Student: The site on this ChrR-like cupin domain-containing protein from Agaricomycotina mixes greasy side chains with hydroxyls and charges, spread over loops, strands and a little helix. How does a nanobody cover the nonpolar parts without stranding polar groups away from water?

The target is: MPKPQTEFQDSAAIPAAYITPADPASTGHTTIRVLSRDPETGDQTAILHHPPGAEWGEAGGVTHVYYEECVILKGRIYDKSLGKWFGPGNFCCRNPGMVHGPYMSDEKEGCEEIAYIRYPPKA

The starting nanobody is: QVQLQESGGGLVQAGGSLRLSCKASGIIFSSAHMTWYRQAPGKERELVALITKLGLPLTVDSVKGRFTISRDNVQNTVYLEMNNLKPEDTAVYYCNAQLGLGFLQYWGQGTQVTVSS

Here is the predicted structure of the unmutated complex.
Amino acid sequence: MPKPQTEFQDSAAIPAAYITPADPASTGHTTIRVLSRDPETGDQTAILHHPPGAEWGEAGGVTHVYYEECVILKGRIYDKSLGKWFGPGNFCCRNPGMVHGPYMSDEKEGCEEIAYIRYPPKA
Amino acid sequence: QVQLQESGGGLVQAGGSLRLSCKASGIIFSSAHMTWYRQAPGKERELVALITKLGLPLTVDSVKGRFTISRDNVQNTVYLEMNNLKPEDTAVYYCNAQLGLGFLQYWGQGTQVTVSS
Repeated sequence: MPKPQTEFQDSAAIPAAYITPADPASTGHTTIRVLSRDPETGDQTAILHHPPGAEWGEAGGVTHVYYEECVILKGRIYDKSLGKWFGPGNFCCRNPGMVHGPYMSDEKEGCEEIAYIRYPPKA
Repeated sequence: QVQLQESGGGLVQAGGSLRLSCKASGIIFSSAHMTWYRQAPGKERELVALITKLGLPLTVDSVKGRFTISRDNVQNTVYLEMNNLKPEDTAVYYCNAQLGLGFLQYWGQGTQVTVSS
């Protein structure tokens, strides 16, 4: 089933939710605003907000298990495995199997990113 | 309480087969992405295979064609079928579940696989 259709609207008006409400992982208060979602697959376009000074991921990185493309909108993210900060306009594309992170966000501005997430079924 | 319980490990001769199982409780299993890792003594933990919540599998090149990952959402169990085992496959094998876009991760205790020459 495709994502529900919507007209232009302000993404800031979409309610934010904690990404881990059932288990408040030590990453703190990363929130997600889901702009569109296919309720059958979980495919979604969402804005993630990492508060100032957040850290997430595991030592040695996390294996990505879904398809994701993202672009940084505000602030910046430090990739501890790459040893570098990335600010607005930087993007990534992650396929299942990619090891990435861990991360931290800017100590003053945090980081906000838009993500396109897909879970295609087995062929 | 989330629990991942691996089983099926053991001692096997090279060329042999084992089937690992990981039974999950305390999560919505059909919403979880499941992954097998392994760790040999003195080495970093490494990816072996993963399967998404919708059943899309991926295995790493070193085990491709020999290992198969599958899942049973009725039994809340993920499997790793391991064939044509080699001494290099000797490791502790760990089950991992990811929910919440990877922000929620759970680990099993691991099961030992020992492949003798």

Tutor: That depends on how each side chain fits its neighbours. The structures and binding changes here all come from computation, and no measurement confirms them. Numbering is sequential along each chain, without an antibody scheme. Edits are always in the nanobody, and each step builds on the baseline, the best design so far.

Student: Take L101F/Q105Y/Y106V, in CDR3. L101 rests against target I19, Y66 and I117, with a backbone hydrogen bond to Y66. Q105 touches target V62, and Y106 has no stable partner. Which way does binding move?

Tutor: Downward, by prediction, so the baseline stays. The complex cannot be placed reliably, leaving no new contacts to read and no way to single out an edit.

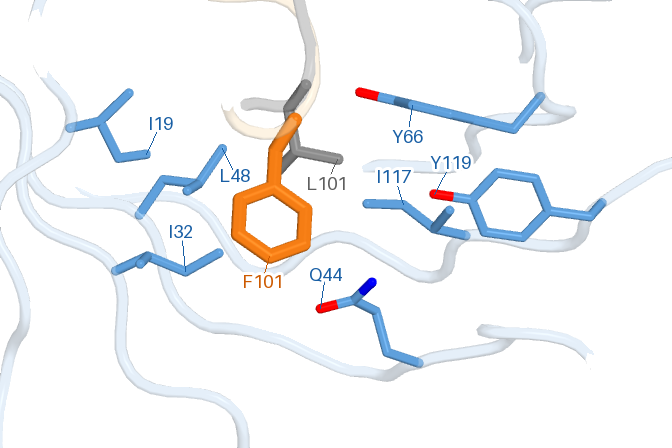
L101F near target I19, Y66 and I117, with the old side chain gray, the new one orange and target residues blue. Dashes in these pictures mark polar contacts in a single prediction; the text follows the consensus of the predictions, so the two can differ.

Student: Next is L54V/Q98E. L54, in CDR2, touches target T41 and Y119. Q98, in CDR3, hydrogen-bonds to the backbone of target T63 and touches V65. Does this weaken or strengthen binding?

Tutor: It is predicted to weaken it, and is dropped. Again the pose is uncertain. Valine has less reach, and glutamate brings charge beside a nonpolar residue; either could matter.

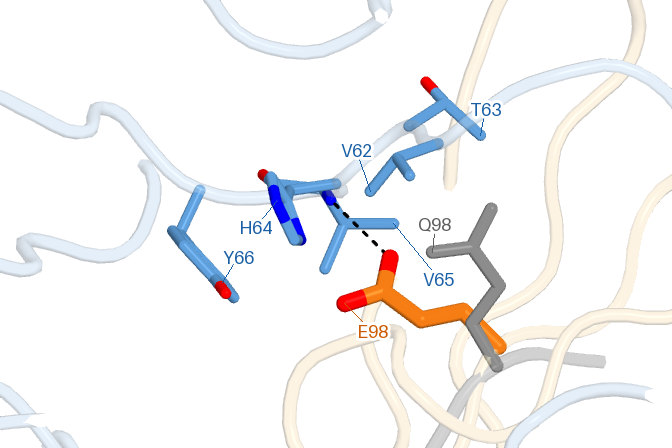
Q98E beside target T63, H64 and V65.

Student: What does Q98S alone do to affinity, replacing that same contact with target T63 and V65?

Tutor: It reduces predicted affinity, so Q98 stays. No dependable pose emerges, but serine may be too short to span the gap that glutamine bridges.

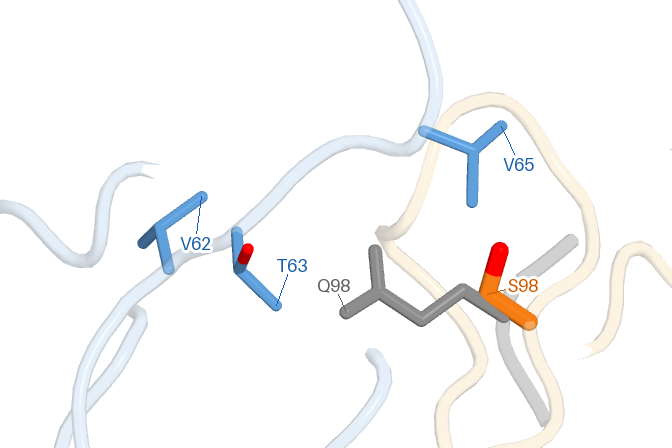
Q98S near target V62, T63 and V65.

Student: Consider H33D/T35V/L99F. In CDR1, H33 lies against target V65 and Y119, and T35 grazes V65. L99, in CDR3, makes no lasting contact. What is the expected outcome?

Tutor: Probably improved binding, and this becomes the baseline. V35 now sits against target V65, while D33 only brushes V65 and Y119, and F99 brushes T20. Binder L101 gains target Q44 and a backbone hydrogen bond to H64. Replacing threonine's hydroxyl with a methyl plausibly suits a valine neighbour, but the three edits share the credit.

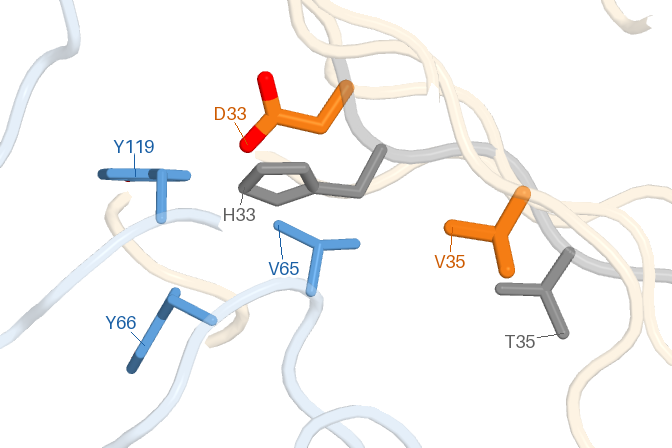
H33D/T35V with target V65, Y66 and Y119.

Student: L101 now touches target I19, Q44, Y66 and I117, and G102 skims H64. Briefly, L101M/G102H and binding?

Tutor: The pair impairs predicted binding and is discarded. With no trustworthy pose, the cause is open. Glycine allows backbone shapes that histidine resists, and methionine is floppier than leucine, so either might unsettle the loop.

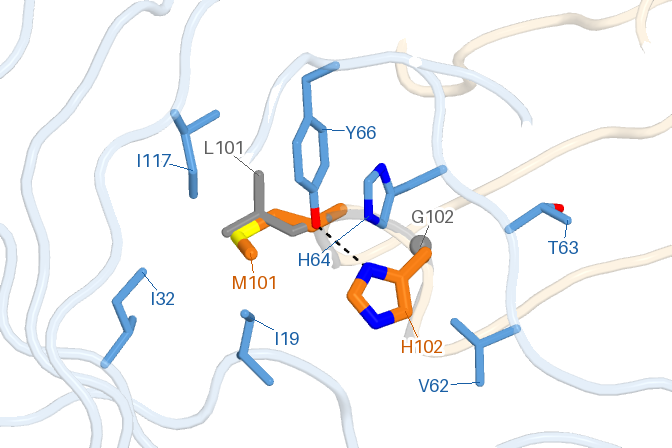
L101M/G102H near target I19, H64, Y66 and I117.

Student: F103, in CDR3, nestles among target I19, T27, L48, H50 and W56. True or false: F103I binds less tightly than the baseline?

Tutor: True, as modelled, so F103 stays. Of those partners, isoleucine keeps only W56, and binder L101 loses target Q44. With the loop as it sits here, the smaller side chain apparently cannot fill the space.

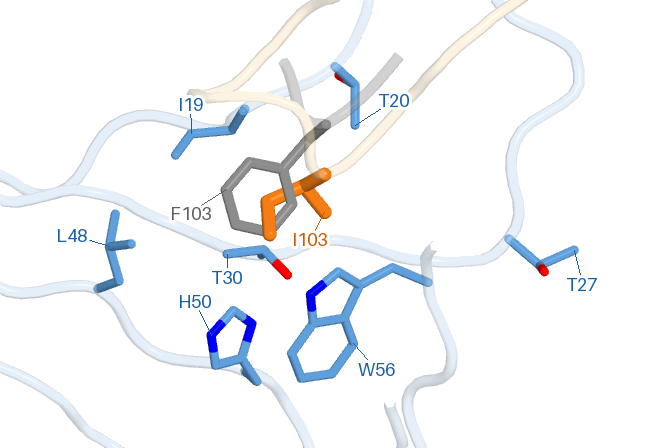
F103I among target I19, L48, H50 and W56.

Student: Now L58Y/L101F. L58, in CDR2, touches target P120. L101 still meets target I19, Q44, Y66 and I117, and its backbone bonds to H64 and Y66. Does binding move up or down?

Tutor: Up, in the prediction, giving a new baseline. Y58 keeps target P120. F101 gives up I19 and the backbone bonds but adds target Y119. Binder D33 now hydrogen-bonds to target Y66 and Y119, while binder Y37 and Q98 lose bonds to T63. A carboxylate accepting bonds from two tyrosine hydroxyls may repay those losses, though neither edit is isolated. L101F also appears in the losing first step, so a group's result is no verdict on each member.

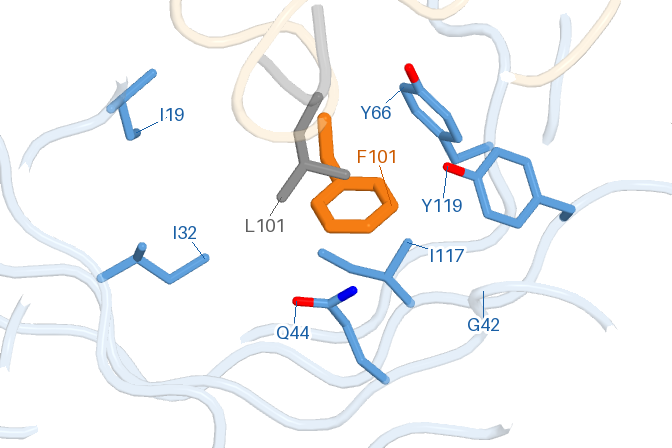
L101F with target Q44, Y66, I117 and Y119.

Student: Then F99L/F101L/L104V, all in CDR3. F99 grazes target I19 and T20, F101 contacts Q44, Y66, I117 and Y119, and L104 touches T20. Stronger or weaker?

Tutor: Weaker, by computation, and the baseline holds. L101 regains target I19 and a backbone bond to Y66 but loses Y119, and binder D33 loses its bond to Y66. L99 and V104 stay near target T20. Shrinking three side chains together may loosen the fit.

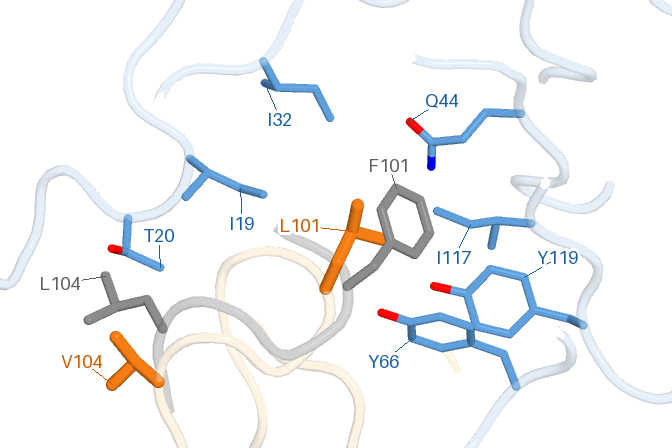
F101L/L104V near target T20, Y66 and Y119.

Student: What happens to affinity with L104D, where the leucine leans on target T20?

Tutor: Predicted affinity falls sharply, so L104 stays. Aspartate touches target P21 instead. Binder Q105 gains a bond to the backbone of target T63, but binder Y37 loses one, and binder R45 loses its salt bridge to target E58. A carboxylate beside proline, near target D23, probably gives up water with little in return.

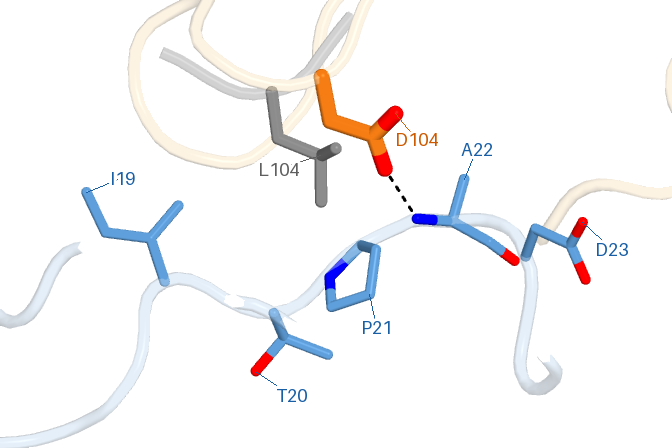
L104D beside target T20, P21 and D23.

Student: T52, in CDR2, rests on target Y119. What should I expect from T52S?

Tutor: Probably tighter binding, and the edit is carried forward. Serine keeps Y119, while binder P57 loses contact with target A123. Removing a methyl might ease crowding, but the contacts do not explain the gain.

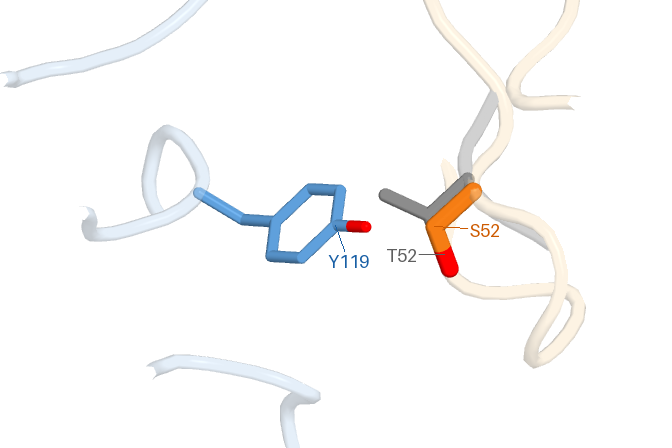
T52S beside target Y119.

Student: F99 lies against target T20 in this baseline. In short, F99Y and binding?

Tutor: Essentially no predicted effect, so F99 is retained. Tyrosine touches target T20 and P21, and binder F103 trades target T30 for L48. The hydroxyl seems tolerated, and an extra contact need not bring a gain.

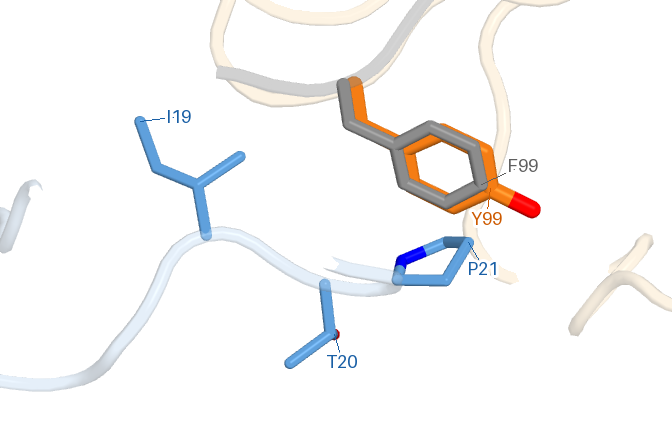
F99Y near target I19, T20 and P21.

Student: I28, in CDR1, has no consistent partner, and Q105 touches target V62. True or false: I28L/Q105K binds less tightly?

Tutor: True, the prediction says, and both are dropped. L28 finds no partner either. K105 hydrogen-bonds to the backbone of target T63, but binder Y37 loses its packing against T63 and V65. The new bond may not repay that loss, though the edits cannot be separated.

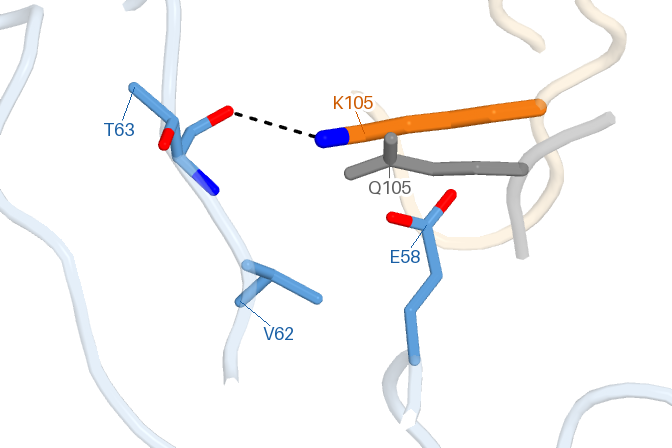
Q105K near target E58, V62 and T63.

Student: Take L54P/L104V. L54 touches target T41, while L104 currently has no firm contact. In which direction does binding change?

Tutor: Steeply downward, as computed, so the baseline stands. No reliable pose is found. Proline restricts the backbone and might distort CDR2, but L104V could contribute too.

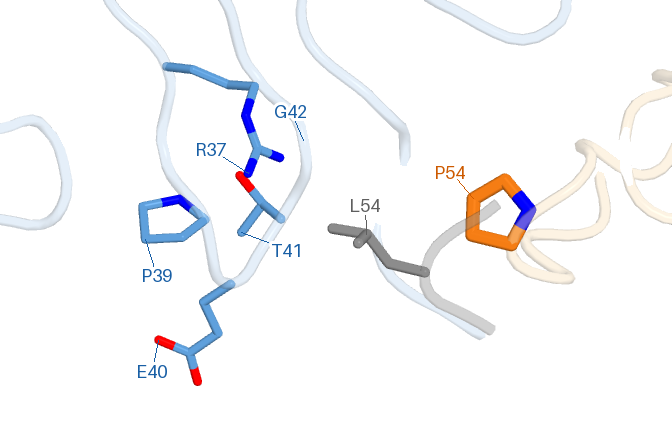
L54P near target R37, E40 and T41.

Student: Does L54G, removing the side chain that touches target T41, weaken or strengthen binding?

Tutor: It greatly weakens modelled binding and is set aside. Glycine holds no contact, and binder Y37 loses target V65 and its bond to the T63 backbone. Leucine's bulk may help seat the whole nanobody, beyond its modest local contact.

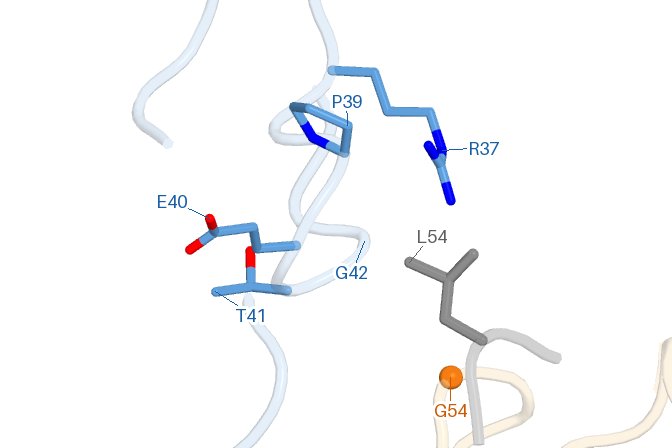
L54G beside target P39, T41 and G42.

Student: F103 now contacts target I19, T30, H50 and W56. What does F103I do to affinity on this baseline?

Tutor: It raises predicted affinity and joins the baseline. Isoleucine keeps all those partners, whereas in the sixth step it holds only W56. The two backgrounds differ by L58Y, L101F and T52S. Perhaps those reposition CDR3 so that a compact branched side chain fits. The same edit can have opposite effects in different surroundings.

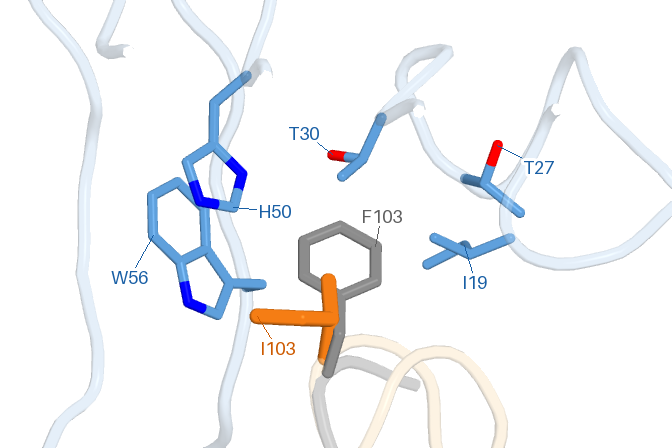
F103I among target I19, T30, H50 and W56.

Student: Next comes D33E/Y58M/T59Q. D33 hydrogen-bonds to target Y66 and Y119, Y58 lies on P120, and T59, in CDR2, skims A123. What is the likely result?

Tutor: Probably diminished binding, so none is kept. E33 retains both bonds but loses packing against target Y66. M58 touches target Y119 and P120, and Q59 reaches P121, K122 and A123, with a backbone bond to P121. The added contacts leave the decline unexplained, although longer, flexible side chains may cost more to immobilize.

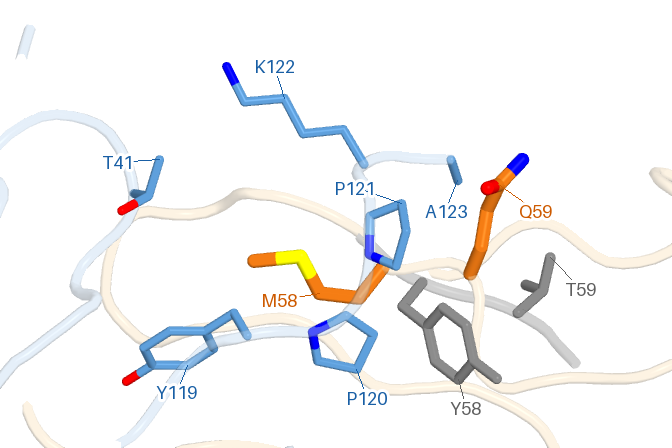
Y58M/T59Q along target Y119, P120, P121 and A123.

Student: Y58 touches target P120, and F101 meets I32, Q44, Y66, I117 and Y119. Briefly, Y58H/F101L?

Tutor: No real effect is predicted, and the baseline stays. H58 keeps target P120 and bonds to the backbone of P121. L101 keeps I32, Q44 and I117 but loses both tyrosines. A gain may offset a loss, or both edits may be nearly neutral.

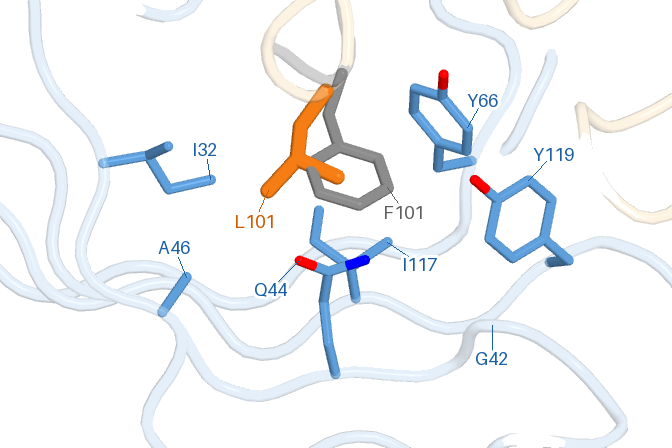
F101L with target I32, Q44, Y66, I117 and Y119.

Student: With L54 still against target T41, true or false: L54K binds less tightly?

Tutor: True, and by a wide predicted margin, so leucine remains. Lysine brings its positive charge close to target R37, and binder D33 loses its bond to target Y66. Repulsion probably contributes, but uncharged glycine also fares badly, so losing leucine's nonpolar contact may matter as well.

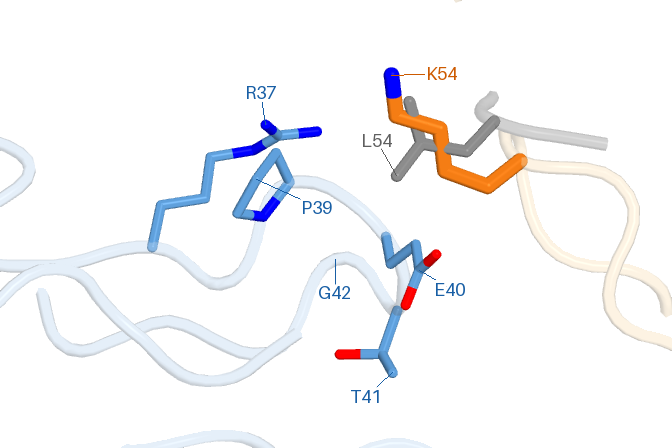
L54K near target R37 and T41.

Student: Consider D33Q/P57V. D33 bonds to target Y66 and Y119. P57, in CDR2, here touches target A123, and their backbones share a hydrogen bond. Which way does binding go?

Tutor: Far downward, in the model, and the pair is rejected. The nanobody shifts its pose. Q33 bonds to the backbone of target T63 instead of the tyrosines, V57 has no lasting partner, and binder V35 loses target V65. Losing the carboxylate, proline's rigidity or both could account for it.

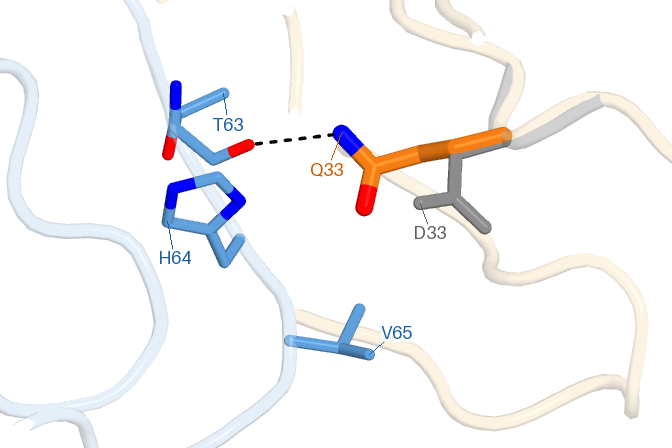
D33Q near target T63, H64 and V65, with the old binder laid onto the new pose.

Student: Which design comes out best overall?

Tutor: The one carrying H33D/T35V/T52S/L58Y/L99F/L101F/F103I. Its modelled interface is confident, and its predicted binding is far better than the start's.

Its sequence is: QVQLQESGGGLVQAGGSLRLSCKASGIIFSSADMVWYRQAPGKERELVALISKLGLPYTVDSVKGRFTISRDNVQNTVYLEMNNLKPEDTAVYYCNAQFGFGILQYWGQGTQVTVSS

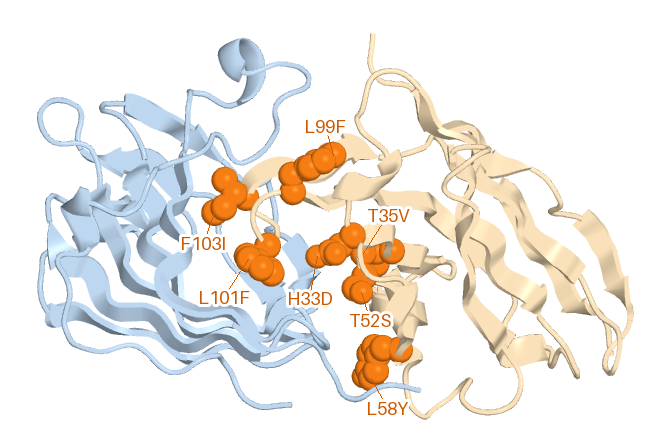
The final complex, with the target pale blue, the binder pale orange and side chains that differ from the start as orange spheres.

Student: So what does this target want from a binder?

Tutor: The predictions favor nonpolar packing around a well-placed polar contact. Binder D33 offers a short carboxylate to target Y66 and Y119, and F101 lies against both tyrosines, I32, Q44 and I117, though leucine is tolerated there alongside H58. Position 103 needs a hydrophobic side chain for target I19, T30, H50 and W56, with isoleucine preferred only in the later background. Binder V35, Y37, L47 and L50 cover target V65, while framework Y37 and W107 hydrogen-bond to the target's T63 backbone and E58.

In CDR2, the predictions favor small S52 against target Y119, leucine at 54 against T41, and P57 and a ring at 58 along the target's tail. In CDR3, they accept either phenylalanine or tyrosine at 99 and favor keeping Q98. They argue against glycine or positive charge at 54, aspartate at 104, and trusting a new contact without checking what it displaces elsewhere.